The target is steroid delta-isomerase from Actinomycetes.

Target sequence: MPSRDEICSVIESYVKHLSNHEVDQLVSLFAADAVQHEPLGMNTYRGIEEIREFDTECAKVEFSVTRYSPITVFGRYAATQLRIQREGMREFLATDLFEFDDECRIVSLSVVIDIEAHADQAGSR

Starting minibinder sequence: DDDDDDEERRRLKRELRRYKRKLKRRLRSKKFRKFAALLLYPAGLALQIPEDDDDEESREVRRLLREVMRLKMELNEVERRRRRRRRR

The predicted pose of the binder on its target:
């Protein structure tokens, strides 16, 4: 069972590597058979090879990611909101739901987005 | 029932291709060319078109993006039903 501190550390690393387009380091956080729903209800990437392909395509686009909410943790599950920004464009929010294995590797990631709302409309502050 | 889901899946795939082509054509314009990769990215990057651009061309691009996303969501629902009917 991964600890709360380990889970929070992995999530902070995930945000950092995603924002810095560090594909190898980002993929290293996932279990080999992980599943990523990006976003949930639209695309599913199964296994680290498909996840790497997705992350590689994302790295071709300039954007940054910061954590927008506290990390909530219950057992091997955690959730947080992320703010995604691109210079000259409106930012948007995503809510990420994580599941971890006993080695604290991501085995499941589901991302919920709202394409009709933006962070400036989400009442930030 | 299984055949109905297979036919719906094929129909949704055809519609999705049609809307992607419409969107791709619109993204060739100089104003929107930097968004051409949106056809490959997850929806999280799909809203790169500024909301305050309220001209007809910008509204049409947003509409096509929403239709592509809706069709992908419907296709995922059909795939979920097909998987849940599996009892293996």
């Amino acid at each position: 069972m991964p600890s709360r501190d380990e889970i929070c550390s992995v999530i902070e690393s995930y945000v950092k590597h995603l924002s810095n387009h560090e594909v190898d380091q980002l993929v290293s956080l996932f279990a080999a058979d992980a599943v990523q729903h990006e976003p949930l209800g639209m695309n599913t990437y199964r296994g680290i090879e498909e996840i790497r392909e997705f992350d590689t395509e994302c790295a071709k686009v300039e954007f940054s990611v910061t954590r927008y909410s506290p990390i909530t943790v219950f057992g091997r599950y955690a959730a947080t909101q992320l703010r995604i920004q691109r210079e000259g464009m409106r930012e948007f929010l995503a809510t990420d739901l994580f599941e971890f294995d006993d080695e604290c590797r991501i085995v499941s990631l589901s991302v919920v987005i709202d394409i009709e709302a933006h962070a400036d409309q989400a009442g930030s502050r | 029932d299984d055949d109905d889901d297979d036919e719906e899946r094929r129909r949704l795939k055809r519609e999705l291709r049609r809307y992607k082509r419409k969107l791709k054509r619109r993204l060739r314009s100089k104003k929107f060319r930097k968004f051409a990769a949106l056809l490959l990215y997850p929806a999280g990057l799909a809203l790169q078109i500024p909301e305050d651009d309220d001209d007809e061309e910008s509204r049409e691009v947003r509409r096509l993006l929403r239709e592509v996303m809706r069709l992908k969501m419907e296709l995922n629902e059909v795939e979920r039903r097909r998987r849940r009917r599996r009892r293996r």

All structures and binding outcomes here are computational predictions, and none has been measured.

## Variant 1: G44→W

The G44→W variant is predicted to bind the target far more strongly than the starting design, which cannot be placed on the target with any confidence. Glycine offers no side chain at this spot in the binder's second helix. Tryptophan settles against the target's F63, I84, Q85, R86 and F92, and hydrogen-bonds to the backbone of target R90. Covering this largely hydrophobic patch probably gives the binder an anchor. The variant becomes the incumbent, the best design so far and the base for the next edit.

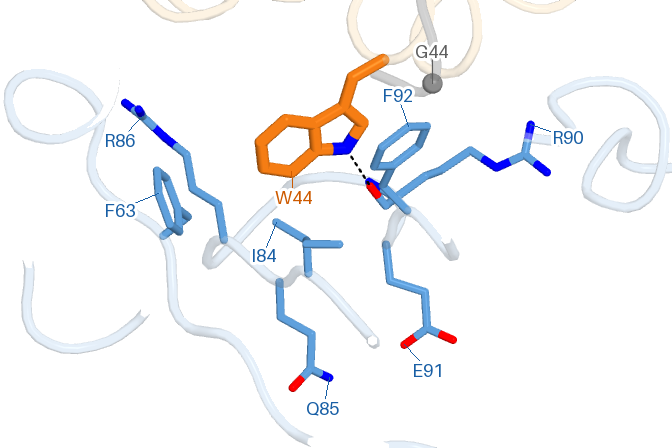
G44→W with the old binder laid onto the new pose, showing the old residue in gray, the new side chain in orange, and target F63, I84, Q85, R86, R90, E91 and F92 in blue. Throughout, dashed lines are the polar contacts of just the one model drawn; the text goes by what most predictions agree on, which may be fewer bonds.

## Variant 2: M69→R

M69→R yields a binder expected to grip the target less firmly than the incumbent. This third-helix position rests against target M42 before and after the edit. A likely explanation is that a charged arginine makes a poorer neighbor for that greasy side chain than another methionine does. Binder N76 also loses its hydrogen bond to target T44. M69 stays.

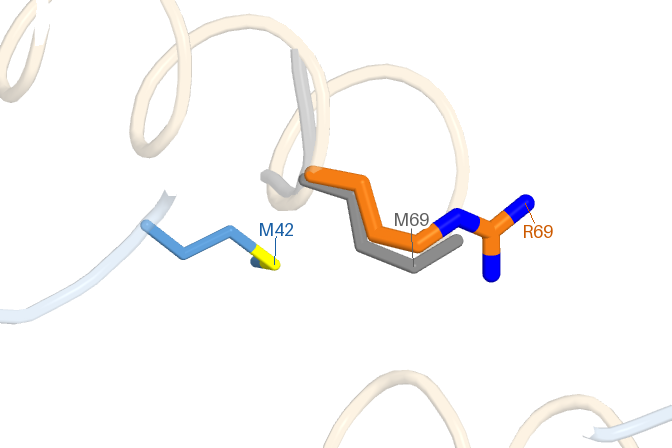
The binder's M69→R edit beside target M42.

## Variant 3: Y41→F

The predicted binding verdict for Y41→F: improved. From a binder loop, both rings touch the target's F54, C58 and V61, so a change of partners does not explain the gain. Phenylalanine is tyrosine without the hydroxyl, and this nonpolar patch may simply prefer a ring with no polar group to accommodate. F41 joins the incumbent.

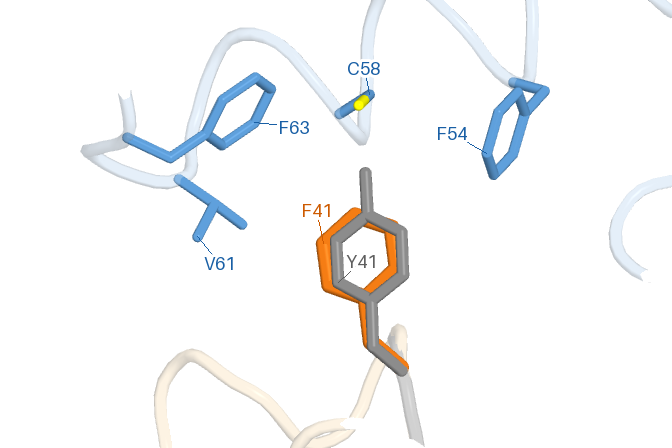
The binder's Y41→F edit with target F54, C58, V61 and F63.

## Variant 4: F41→V

In the model, the F41→V variant binds far less strongly than the incumbent. Valine is hydrophobic too, but apparently too short to reach target F54, C58 and V61, and it finds no lasting contact of its own. The losses spread to the second helix, where binder W44 parts from target Q85 and binder Q48 stops packing against target R90. F41 is kept.

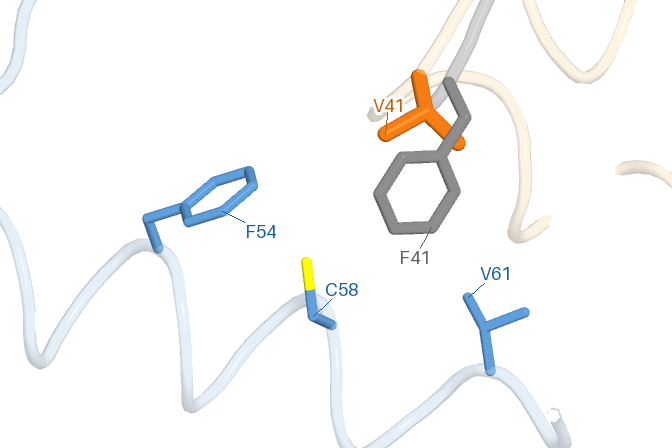
The binder's F41→V edit with target F54, C58 and V61.

## Variant 5: F35→L

F35→L gives a binder whose computed grip is about as firm as the incumbent's. Either side chain in this loop leans on target M89, which suggests that the contact does not need an aromatic ring. Binder L47 loses touch with target I115 at no evident cost. With nothing gained, F35 remains.

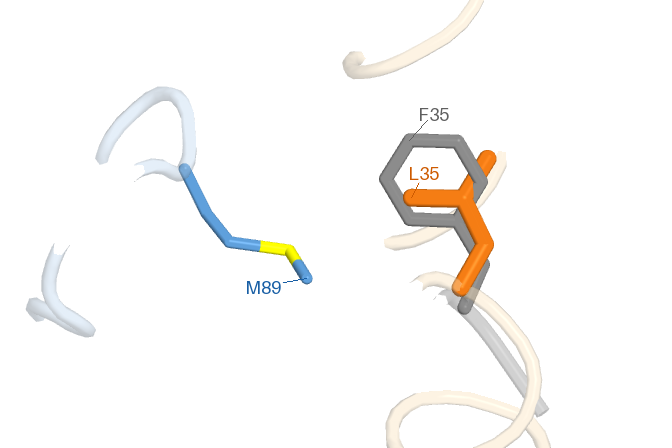
The binder's F35→L edit next to target M89.

## Variant 6: Q48→N

For Q48→N, the verdict on predicted binding is steady. Asparagine is one carbon shorter than glutamine but carries the same amide. From the second helix it still lies against target M89 and R90 and still hydrogen-bonds to the R90 backbone, so the extra length seems dispensable. The incumbent keeps Q48.

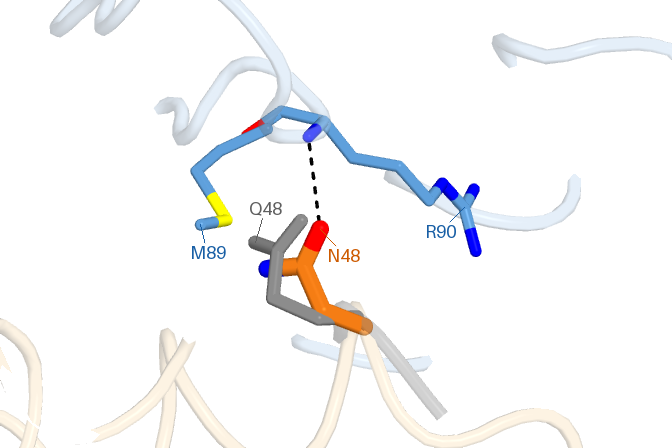
The binder's Q48→N edit with target M89 and R90.

## Variant 7: F35→W

The F35→W variant is expected to bind less strongly than the incumbent. The larger ring meets target M89 just as phenylalanine does, without picking up a new partner. Meanwhile binder F41 comes away from target F54, and binder M73 from target M42. Since both leucine and phenylalanine fit here, tryptophan's bulk may be nudging other parts of the interface out of place. The edit is dropped.

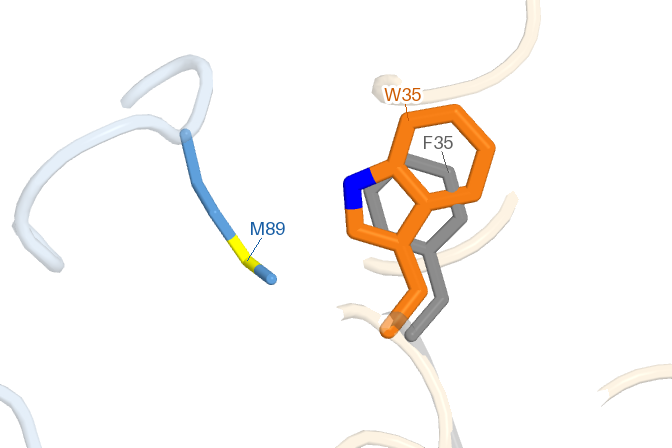
The binder's F35→W edit next to target M89.

## Variant 8: K72→W

K72→W yields a binder predicted to hold the target far less firmly than the incumbent. Lysine, on the third helix, lies along target M42 and hydrogen-bonds to target N43. Tryptophan keeps both interactions and adds packing against N43, so the contacts do not account for the large drop. A rigid ring may suit this site less well than a flexible, charged chain. K72 stays.

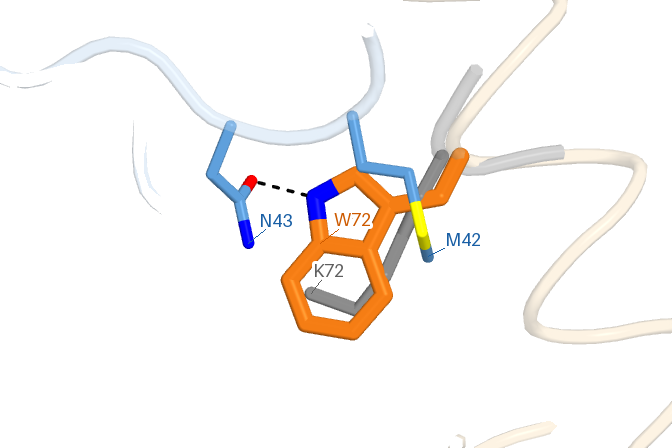
The binder's K72→W edit with target M42 and N43.

## Variant 9: W44→I

The computed binding verdict for W44→I: steady. Isoleucine keeps target F63 and F92 but gives up I84, Q85, R86 and the hydrogen bond to the R90 backbone. Nearby, binder F41 gains target E57 while binder L40 loses target C58. That so much can go hints that the target's two phenylalanines are the important partners at this position. A tie leaves W44 in place.

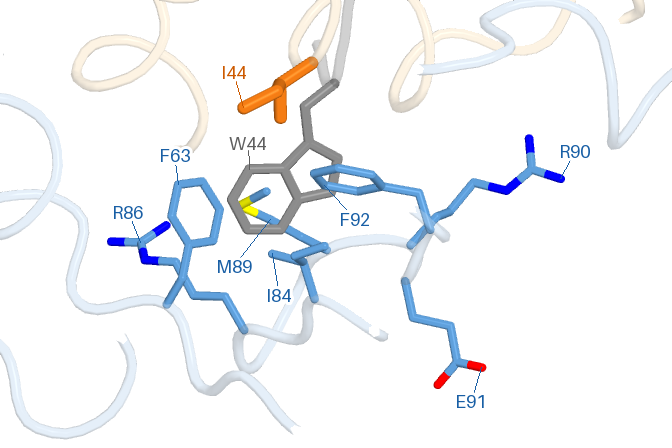
The binder's W44→I edit among target F63, I84, R86, M89, R90, E91 and F92.

## Variant 10: L47→A/Q48→L

The L47→A/Q48→L variant seems, by prediction, to bind far more weakly than the incumbent. In the second helix, alanine still touches target F92 but no longer reaches target I115. Leucine at 48 keeps target M89 and picks up F92, while losing target R90 and the backbone hydrogen bond, which its side chain cannot make.

The pose also shifts. Binder L38 meets target V61, binder F41 trades V61 for target E57, and binder L40 and W44 lose target C58 and I84, respectively. Lost packing and the lost hydrogen bond are both plausible causes, but the edits come together and neither can be singled out. Both are discarded.

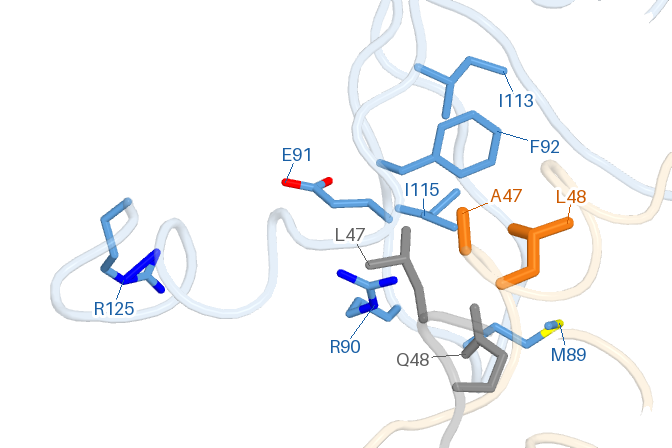
The binder's L47→A/Q48→L edits with nearby target residues, including M89, R90, F92 and I115.

## Variant 11: R83→M

R83→M produces a binder modelled to grip about as firmly as the incumbent. Arginine at this third-helix position lies against target R46, putting positive charges close together. Methionine keeps the contact and removes the charge, yet relieving that repulsion appears insufficient to help. R83 is retained.

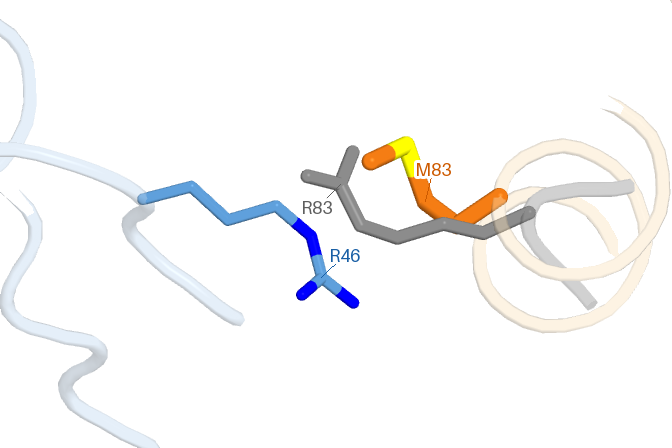
The binder's R83→M edit beside target R46.

## Variant 12: W44→L

With W44→L, the verdict on predicted binding is much worse. Of tryptophan's partners on the target, leucine keeps only F92. Binder L40 also loses target C58, and binder F41 loses target V61. Isoleucine is the same size and is tolerated, but it holds on to target F63 and leaves the V61 contact intact. Shape therefore seems to matter here beyond hydrophobicity alone. W44 stays.

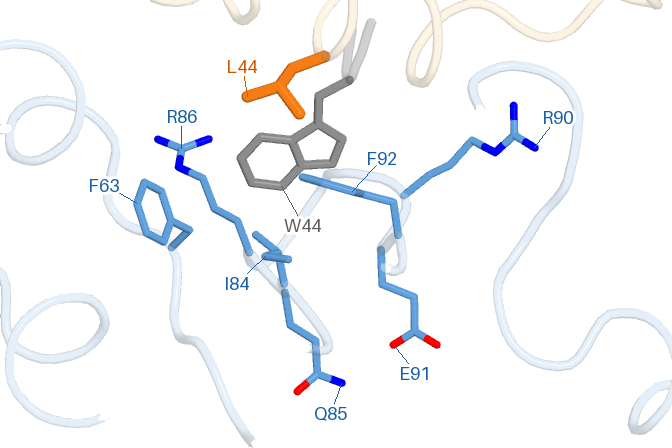
The binder's W44→L edit among target F63, I84, Q85, R86, R90, E91 and F92.

## Variant 13: A46→K/K72→N

The A46→K/K72→N variant is computed to bind less strongly than the incumbent. Alanine 46, in the second helix, has no consistent partner, whereas lysine reaches target I115. Asparagine at 72 preserves the contact with target M42 and the hydrogen bond to target N43, and now packs against N43 too. The contacts alone do not explain the decline. A charge beside hydrophobic I115 could be responsible, as could the loss of lysine at 72. Neither edit is carried forward.

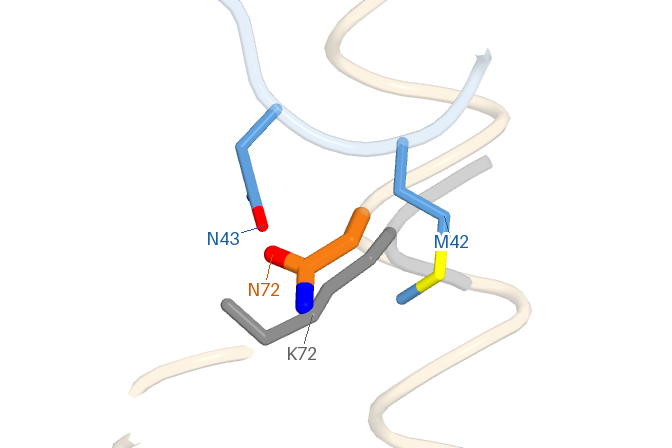
The binder's K72→N edit with target M42 and N43.

## Variant 14: A46→Y

A46→Y yields a binder with a firmer predicted grip than the incumbent. Tyrosine spans the gap to target I115 that alanine leaves open, and binder A43 now touches target F92 as well. Lysine also reaches I115, but a broad, uncharged ring is plausibly a better cover for that nonpolar side chain. Y46 becomes part of the incumbent.

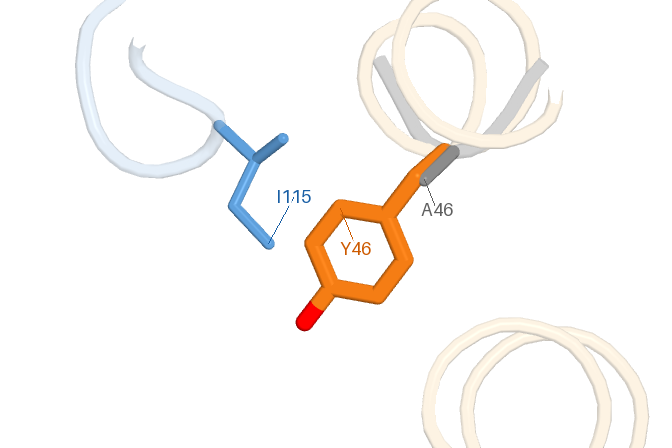
The binder's A46→Y edit beside target I115.

## Variant 15: R80→E/R83→Y

The modelled binding verdict for R80→E/R83→Y: improved. On the third helix, R80 makes no stable contact, while glutamate rests against target T44 and forms a salt bridge with target R46. Tyrosine at 83 keeps the packing against R46 without arginine's like charge. Binder N76 also gains a hydrogen bond to the backbone of target T44.

Target R46 now faces a complementary charge, which is a reasonable explanation for the gain. The earlier R83→M tie suggests that removing the charge at 83 is not enough, but no variant separates the contributions of glutamate and tyrosine. Both edits enter the incumbent.

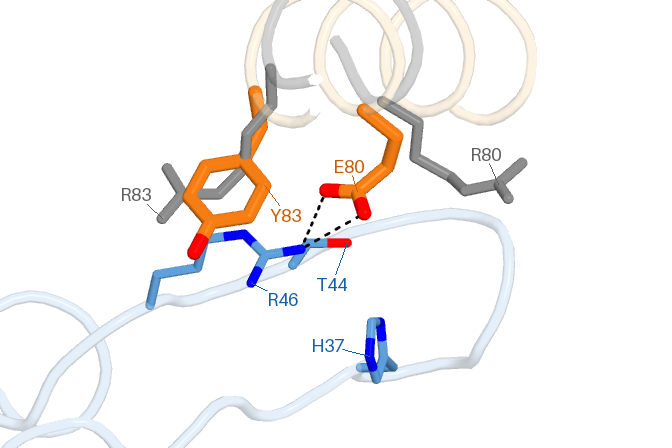
The binder's R80→E/R83→Y edits with target H37, T44 and R46.

## Variant 16: L47→M

The L47→M variant is predicted to bind about as strongly as the incumbent. Methionine keeps leucine's contacts with target F92 and I115 and extends to target H118, while its backbone hydrogen-bonds to target R90. The additions bring no clear benefit, perhaps because a more flexible side chain costs more to hold still. L47 stays.

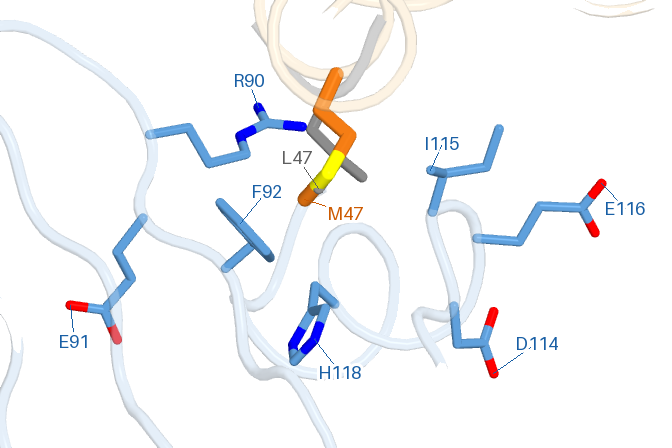
The binder's L47→M edit with nearby target residues, including R90, F92, I115 and H118.

## What this target wants from a binder

The best design overall carries Y41→F/G44→W/A46→Y/R80→E/R83→Y. It has a confidently modelled interface and is predicted to bind far better than the start.

Final sequence: DDDDDDEERRRLKRELRRYKRKLKRRLRSKKFRKFAALLLFPAWLYLQIPEDDDDEESREVRRLLREVMRLKMELNEVEERRYRRRRR

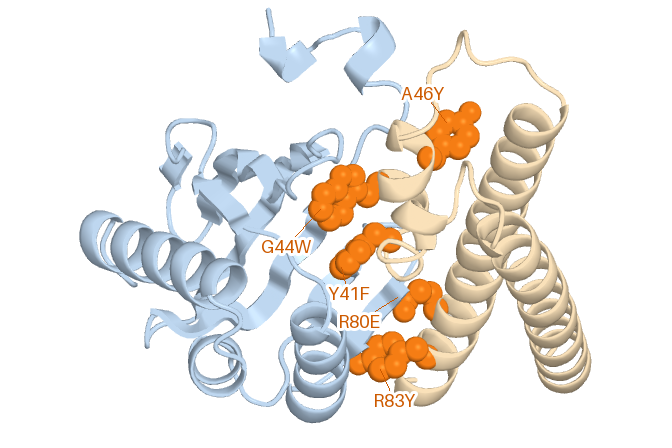
The whole final complex, with the target in pale blue, the binder in pale orange and the side chains that differ from the start as orange spheres.

The predictions favor a hydrophobic anchor at binder position 44 that reaches both F63 and F92 on the target. Tryptophan and isoleucine manage this, while glycine and leucine fare far worse. Position 41 does best with phenylalanine against target C58 and V61, ahead of tyrosine and far ahead of valine, and tyrosine at 46 extends the interface over target I115.

Around that core there is some freedom. Binder position 35 accepts phenylalanine or leucine against target M89, 47 accepts leucine or methionine against target F92 and I115, and 48 accepts either amide for the hydrogen bond to the backbone of target R90.

Along the binder's third helix, the predictions favor keeping M69 and K72 by target M42 and N43, alongside the unedited M73 and the hydrogen-bonding N76. They also favor meeting target R46 with the E80 and Y83 pair in place of arginines. The edits to avoid include tryptophan at 35 or 72, arginine at 69, and the combinations L47→A/Q48→L and A46→K/K72→N.